# Mutating a nanobody against a peptide synthetase carrier domain

The target is the carrier domain of nonribosomal peptide synthetase 4 from Gibberella zeae: TDTTFVGQLLRKIWASVLRIPDESKLSGRSFISLGGDSIMAMQVMSRCRDHSIQLTMRDIMSGKSISDLVTLIEKEG

The starting nanobody, numbered sequentially along its chain, is: EVQLVESGGGLVQPGGSLRLSCAASGFTVRTYFIAWFRQAPGKEREGVSGILAEYDLTYYADSVKGRFTISSDNAKNTVYLQMNSLRPEDTAVYYCARLKGSRYERDNPKNYDYWGKGTLVTVSS

In silico complex, binder last:
């Protein structure tokens, strides 16, 4: 379903913004723990909006993993 | 004006190959999920393959995996479907379509906001 694709996309966006090309290093980690900051989070928000995905600064900076965020996005729609 | 124009359909023998093209105008294909659907007589339109070129994300229906390859030429704003090892059951009108946004379910035709007119592929002896 769409949740698998959204997760794949979010992983690609994080990898690009965080400059971590090995996506396996993202698993189970929060944006902050991977070295993300609020400027990078704004970039993530912008790329997500380009794809009709709404995430807030709080969502991204809150300690949620990609899996947690996918669950949040699914609940929204 | 957003348009999608398919080409490359035709008559081919079983085991043969065809390459379909989906030329887009009015938007940039790189940033949208572009999918091929097909519809055989008396059947519902079904998803075949799709690509989001920006992030190199591809999708294939189980029935076409290993035989079909989707690709994008972003400079030409065109998506291609290379169809190899064609079978009679691949006979259908093939449509390309643009998903409204990547959050939407890819396998639901109602989530696609623009469609081409289709190109006929006939696989027969």
């Amino acid at each position: 379903t769409d949740t698998t694709f959204v997760g794949q996309l979010l992983r690609k966006i994080w990898a690009s913004v965080l400059r971590i090309p090995d996506e396996s290093k993202l698993s189970g980690r929060s944006f902050i723990s991977l070295g993300g900051d609020s400027i990078m989070a704004m970039q993530v928000m912008s790329r997500c909006r380009d794809h009709s995905i709404q995430l807030t600064m709080r969502d991204i900076m809150s300690g949620k993993s990609i899996s947690d965020l996918v669950t949040l996005i699914e609940k929204e729609g | 004006e957003v348009q999608l124009v398919e080409s490359g359909g035709g008559l081919v023998q079983p085991g043969g190959s065809l390459r379909l093209s989906c030329a887009a105008s009015g938007f940039t294909v790189r940033t949208y999920f572009i999918a091929w659907f097909r519809q055989a007589p008396g059947k519902e339109r079904e998803g075949v393959s799709g690509i989001l070129a920006e992030y190199d994300l591809t999708y294939y229906a189980d029935s076409v995996k290993g035989r079909f390859t989707i690709s994008s030429d972003n400079a030409k704003n065109t998506v291609y479907l290379q169809m190899n090892s064609l079978r009679p059951e691949d006979t259908a009108v093939y449509y390309c379509a643009r998903l409204k946004g990547s959050r939407y379910e890819r396998d639901n035709p109602k989530n696609y906001d623009y469609w081409g007119k289709g190109t006929l592929v006939t696989v027969s002896s």

All structures and binding effects described here are inferred by computation, not observed in experiments.

Design 1. Mutating L to H at position 52, in CDR2 of the starting nanobody, gives a much poorer predicted binder. L52 rests against the target's F5 and H51, whereas the mutant cannot be placed reliably on the target. A polar, flat imidazole is probably a poor substitute for an aliphatic side chain beside the phenyl ring of F5. The start remains the running best.

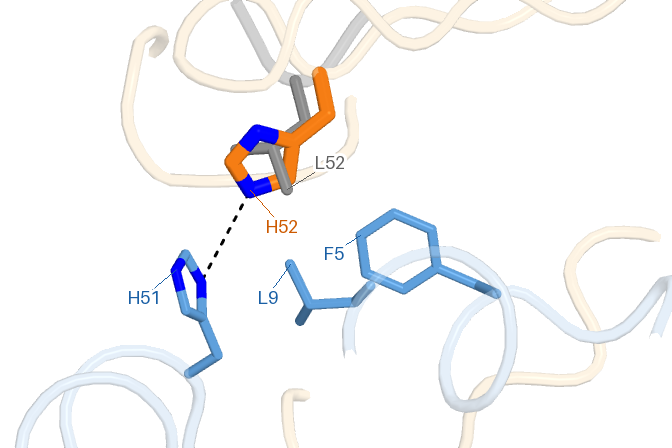
L to H at position 52 near target F5, L9 and H51, with the old side chain gray, the new one orange and the target's residues blue. Only one of the repeated predictions is pictured each time, with dashes for its possible hydrogen bonds; the text goes by what most predictions agree on, which may be fewer bonds.

Design 2. With L to S at position 52, predicted binding is far weaker than for the running best. No dependable binding geometry emerges. Serine is too short to fill the space that leucine occupies against target F5 and H51, and its hydroxyl is polar. Together with histidine, it suggests that this position needs nonpolar bulk.

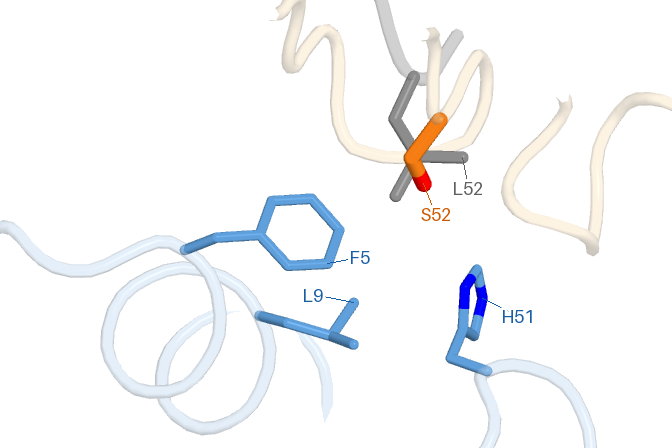
L to S at position 52, with target F5, L9 and H51.

Design 3. Combining F to V at position 33, L to M at position 52 and Y to T at position 55 brings a large predicted loss. In the running best, F33 of CDR1 and L52 both meet target F5, while Y55 of CDR2 covers target L9, K12 and I13. Replacing two aromatic rings with short side chains plausibly strips away much of this packing. The mutant's placement is uncertain, however, and methionine cannot be judged separately.

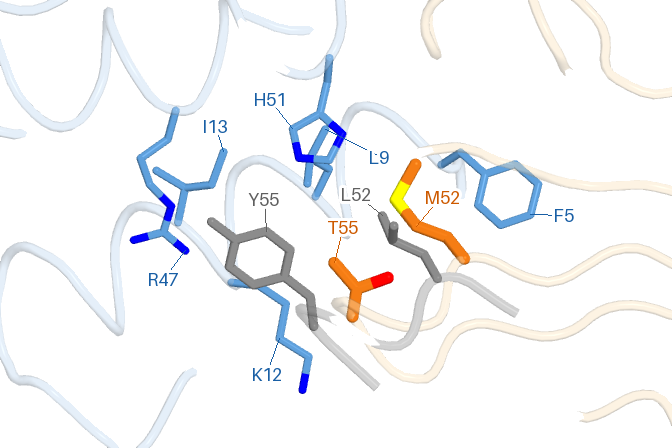
Y to T at position 55 and L to M at position 52, with target F5, L9, K12, I13, R47 and H51.

Design 4. The mutations T to H at position 31, R to S at position 103 and E to D at position 105 together score below the running best. T31 in CDR1 only grazes target H51, and E105 in CDR3 has no persistent partner. R103 does more, lying against target S52 and forming a main-chain hydrogen bond with target H51. Serine could keep that bond but offers less packing surface. With no reliable model of the mutant complex, the cause stays open.

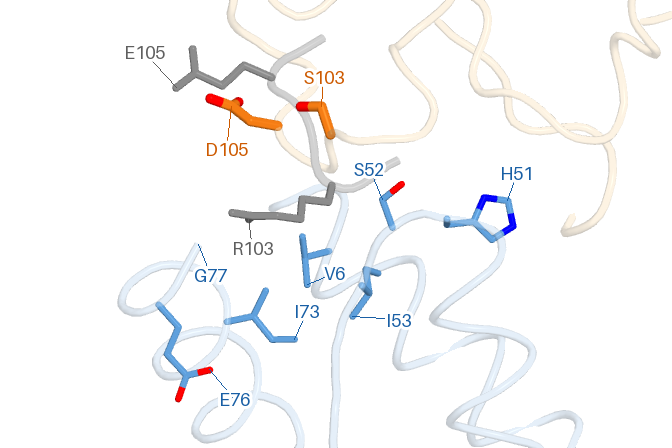
R to S at position 103 and E to D at position 105, with target residues including V6, H51, S52 and I53.

Design 5. After E to L at position 54, the nanobody is predicted to bind much worse. E54 in CDR2 hydrogen-bonds to target H51, which a leucine side chain cannot do, and the mutant finds no well-defined position on the target. The starting arrangement may depend on a polar partner for this histidine.

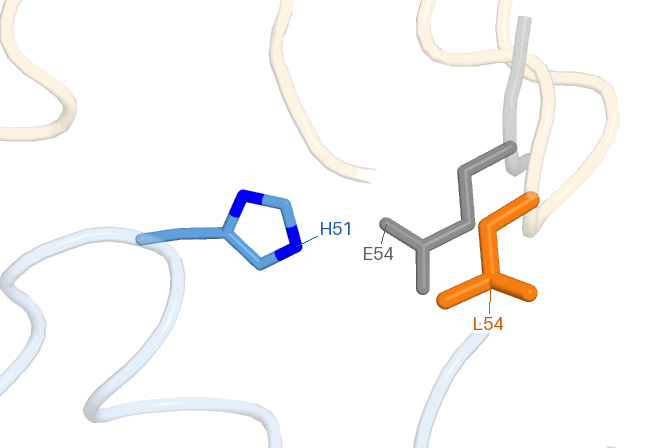
E to L at position 54, with target H51.

Design 6. Changing R to S at position 106, in CDR3, weakens predicted binding. R106 lies against target F5, a reminder that the long arm of arginine supplies packing surface as well as charge. Serine probably cannot reach the ring, although the mutant complex is too uncertain to confirm this.

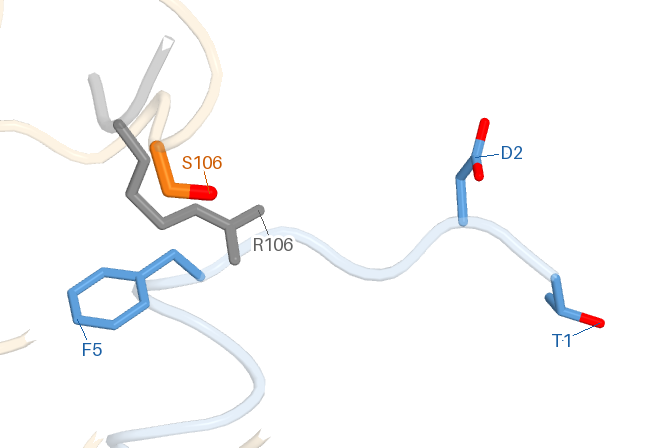
R to S at position 106, with target T1, D2 and F5.

Design 7. E to Y at position 54, Y to W at position 55 and E to L at position 105 jointly make a poorer predicted binder. They replace the glutamate that bonds to target H51, enlarge the ring over target L9, K12 and I13, and remove a charge that has no steady partner on the target. The mutant is not placed reliably. Losing E54 would be consistent with design 5, but no one mutation can be blamed.

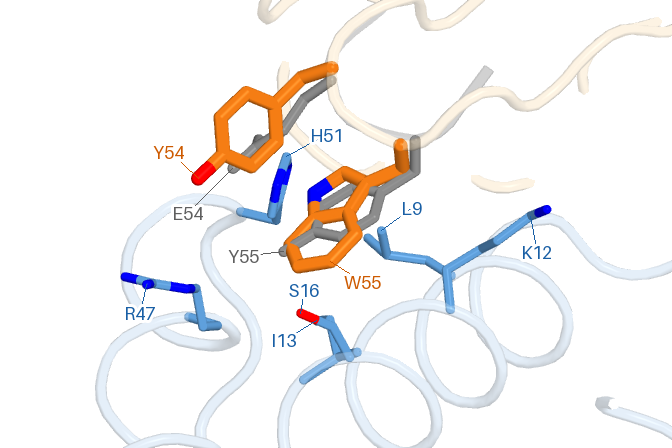
Y to W at position 55 and E to Y at position 54, with target L9, K12, I13, S16, R47 and H51.

Design 8. A design with Y to F at position 55, S to D at position 102 and R to K at position 106 scores far below the running best. Phenylalanine keeps a ring for target L9, K12 and I13, and lysine keeps a long arm for target F5. The least conservative mutation puts a charge at S102 in CDR3, which fits against target F5 and H51 and hydrogen-bonds to the latter through both side chain and backbone. Aspartate may be hard to accommodate there, but this is conjecture, since the mutations come together and yield no trustworthy complex.

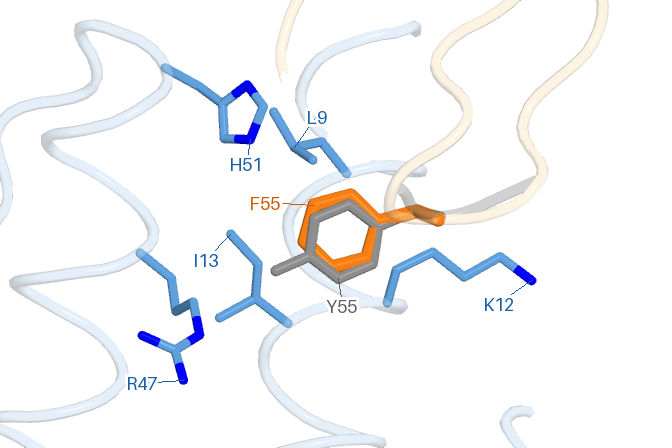
Y to F at position 55, with target L9, K12, I13, R47 and H51.

Design 9. Introducing Y to W at position 55, G to R at position 101 and D to S at position 107 produces a predicted gain. The nanobody shifts on the target. W55 keeps the tyrosine's contacts with target L9, K12 and I13, extends to S16 and R47, and hydrogen-bonds to H51, as suits a broader ring with an NH donor. In CDR3, R101 only brushes target D50, H51 and S52, and position 107 still has no lasting contact.

The shift brings the nanobody's L99 onto target F5, and its Y104 onto F5 and V6. Meanwhile S102 gives up its packing with F5 and its hydrogen bonds to H51. Tryptophan also appears in design 7, so its wider reach alone cannot be assumed to explain the gain. All three mutations are carried forward in the new running best.

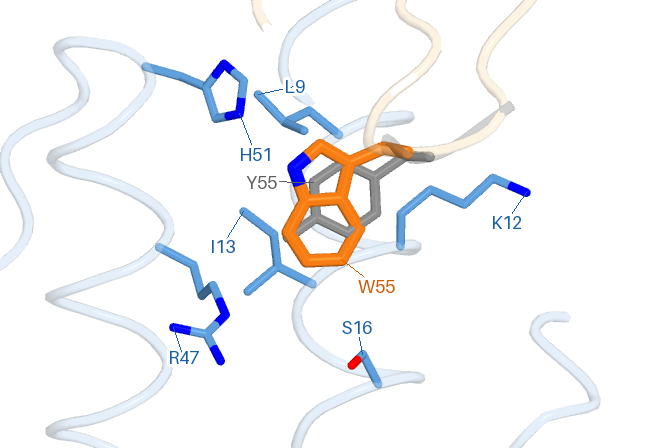
Y to W at position 55, with target L9, K12, I13, S16, R47 and H51.

Design 10. Mutating L to R at position 52 makes predicted binding much weaker than for design 9. L52 still sits against target F5 and H51 in the shifted arrangement, and the arginine mutant has no reliable placement. A long, charged side chain presumably fits this nonpolar spot poorly, in line with the results for histidine and serine.

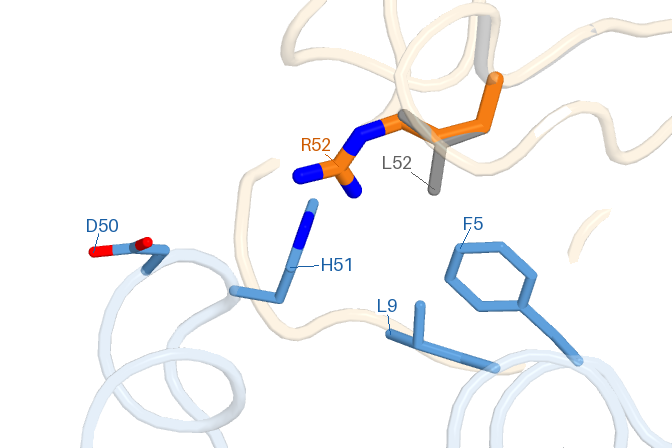
L to R at position 52, overlaid on the earlier design's pose, with target F5, L9, D50 and H51.

Design 11. L to Q at position 57, in CDR2, causes a large predicted loss. L57 nestles against F5, Q8 and L9 on a target helix. Glutamine is of similar size but would bring a polar amide to this largely hydrophobic patch, a likely reason why no convincing complex is obtained.

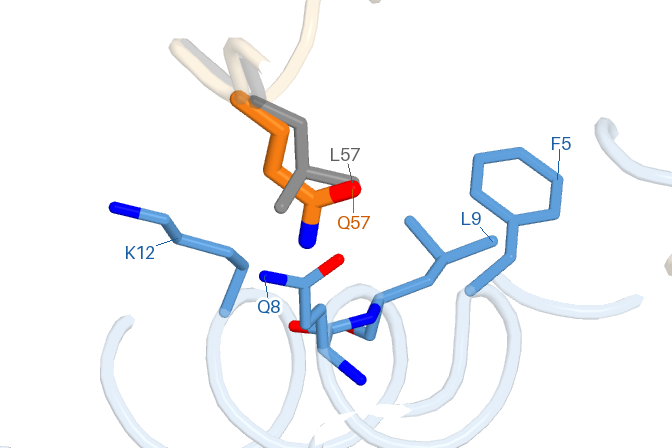
L to Q at position 57, overlaid on the earlier design's pose, with target F5, Q8, L9 and K12.

Design 12. L to I at position 57 gives a better predicted binder. I57 keeps the contacts with target F5, Q8 and L9 and also reaches K12, which leucine touched before the shift in design 9. The two side chains are equally large and both nonpolar, so the advantage probably comes from shape: branching nearer the backbone seems to suit this helix face. This design becomes the running best.

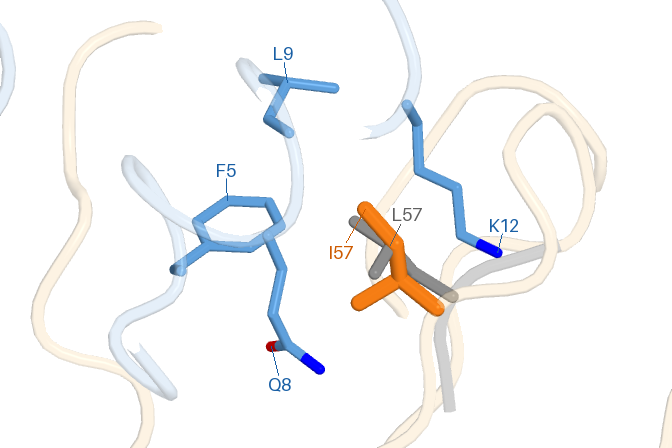
L to I at position 57, with target F5, Q8, L9 and K12.

Design 13. With S to Y at position 102, Y to L at position 104 and R to H at position 106, all in CDR3, the design is predicted to bind far worse. Y102 presses on target S52, which serine only skims. L104 retains packing with target F5, V6 and I53 but loses the tyrosine's hydrogen bond to the S52 backbone. H106 stays on F5 but lacks the arginine's bonds to target Q8 and the T3 backbone. The nanobody's L99 also leaves F5. These losses may add up, though their separate costs are unknown.

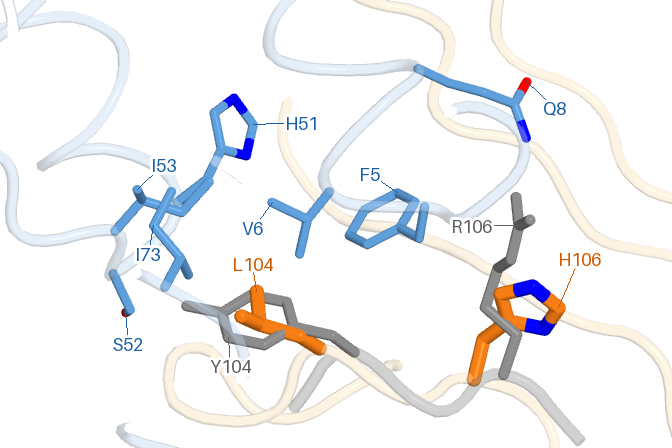
Y to L at position 104 and R to H at position 106, with target residues including F5, V6, Q8, S52 and I53.

Design 14. On its own, Y to H at position 104 scores above the running best. H104 still packs with target F5 and V6, gives up I53, and hydrogen-bonds to the backbone of H51 instead of S52. The nanobody's R101 also gains a backbone hydrogen bond with target S52. The smaller ring may let CDR3 settle more closely while keeping a polar anchor, which leucine cannot supply. H104 is carried forward in the new running best.

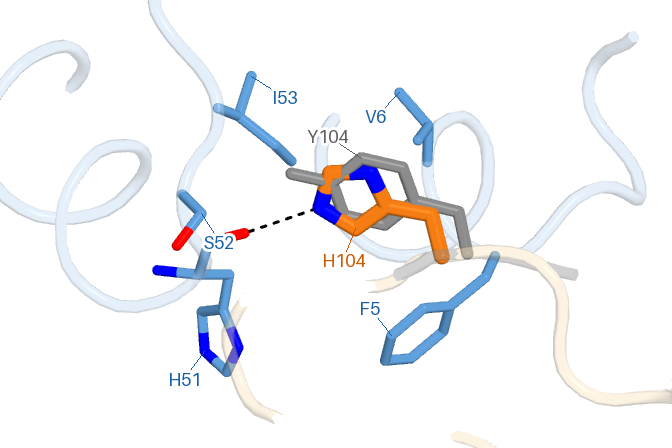
Y to H at position 104, with target F5, V6, H51, S52 and I53.

Design 15. Predicted binding is weaker with S to G at position 102. Serine has only slight contact with target S52, and glycine has equally marginal contact with H51 and S52. The neighbouring R101, however, loses its backbone hydrogen bond to S52. Glycine may make the loop too flexible to hold that bond.

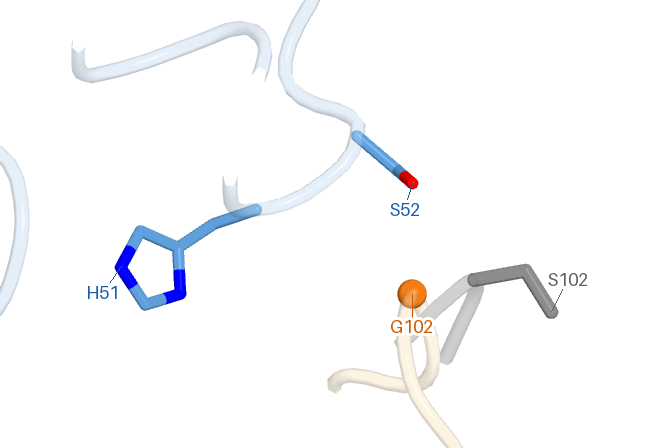
S to G at position 102, with target H51 and S52.

Design 16. R to I at position 106 leaves predicted binding about the same. I106 stays against target F5 but cannot make the arginine's hydrogen bonds to Q8 and the T3 backbone. Elsewhere in the nanobody, I57 loses contact with F5 and T58 loses its backbone bond to Q8, while Y59 gains hydrogen bonds to the backbone of target T3, T4 and F5. The exchanges appear to cancel, so arginine is not indispensable here. The running best keeps R106.

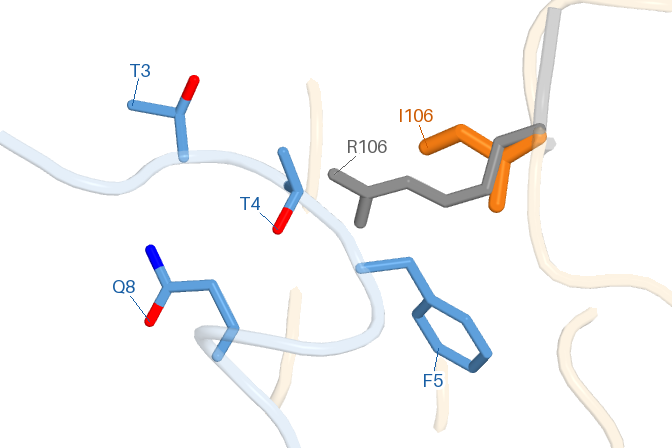
R to I at position 106, with target T3, T4, F5 and Q8.

Design 17. The mutation I to H at position 57 scores far below the running best. Isoleucine fits against target F5, Q8, L9 and K12, whereas the histidine mutant has no dependable placement. Like glutamine, histidine is probably too polar for this site, and its rigid ring may also be the wrong shape.

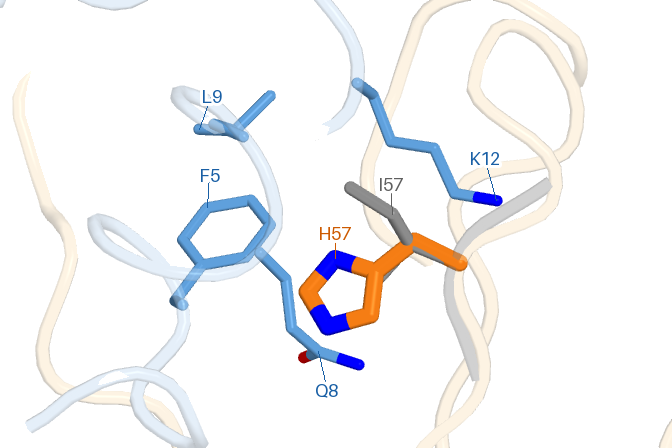
I to H at position 57, overlaid on the earlier design's pose, with target F5, Q8, L9 and K12.

Design 18. I to V at position 34, in CDR1, brings essentially no predicted change. Neither side chain makes sustained contact with the target, so a small, conservative trim has little to disturb at the interface. The running best retains I34.

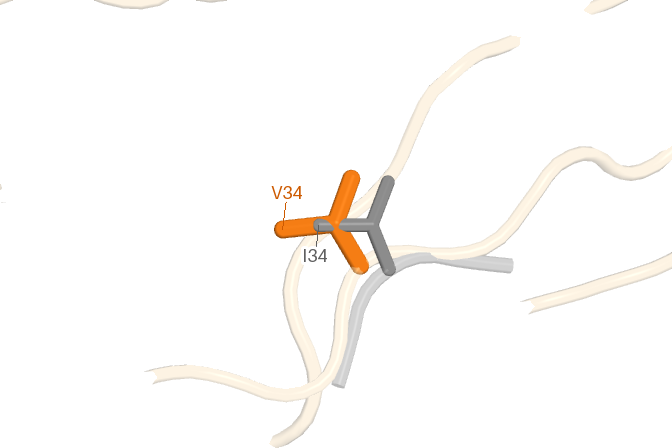
I to V at position 34, with no target residue close enough to be drawn.

Design 19. Returning R to G at position 101 gives a much poorer predicted binder. The backbone hydrogen bond to target S52 disappears, H104 leaves target F5 and V6, and T58 loses its bond to target Q8. The nanobody's E54 and W55 gain contacts with target H51, and S102 returns to F5, partly recalling the starting arrangement. This reversal shows that R101 matters to the running best. Since its bond uses the backbone, arginine may act by shaping CDR3 more than through its charge.

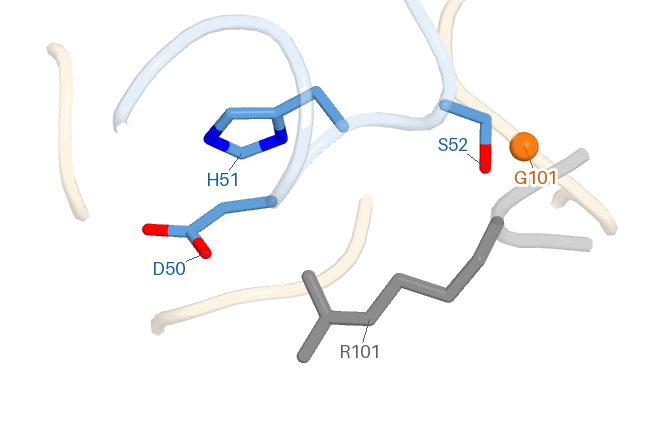
R to G at position 101, with target D50, H51 and S52.

The best design overall is design 14, which carries W55, I57, R101, H104 and S107. It is predicted to bind far better than the start, and its interface is modelled with confidence.

Its sequence is: EVQLVESGGGLVQPGGSLRLSCAASGFTVRTYFIAWFRQAPGKEREGVSGILAEWDITYYADSVKGRFTISSDNAKNTVYLQMNSLRPEDTAVYYCARLKRSRHERSNPKNYDYWGKGTLVTVSS

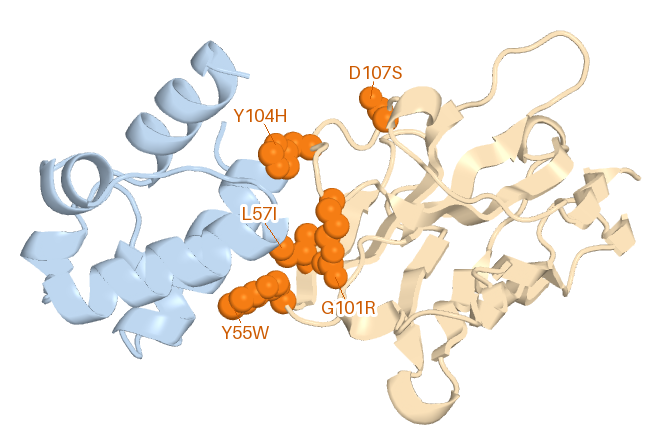
The whole final complex, with the target pale blue, the nanobody pale orange and the side chains that differ from the start as orange spheres.

The predictions favor a nanobody that surrounds target F5, here with F33, L52, I57, L99, H104 and R106. Position 52 does best with leucine and position 57 with isoleucine, both branched and nonpolar. At position 55, the favored design spreads a broad aromatic ring over target L9, K12, I13, S16 and R47, although tryptophan is never tested alone. Nearby, the backbones of the nanobody's D56 and T58 hydrogen-bond to target K12 and Q8, respectively.

In CDR3, the predictions favor R101 with its backbone bond to target S52, serine at position 102, and a compact, hydrogen-bonding ring at position 104 that can reach target F5, V6 and the H51 backbone. Position 106 accepts arginine or isoleucine, either of which packs on F5. The predictions argue against polar or charged side chains at positions 52 and 57 and against glycine at 101 or 102. In the starting arrangement, they also disfavor shortening R106 to serine or replacing E54 with leucine.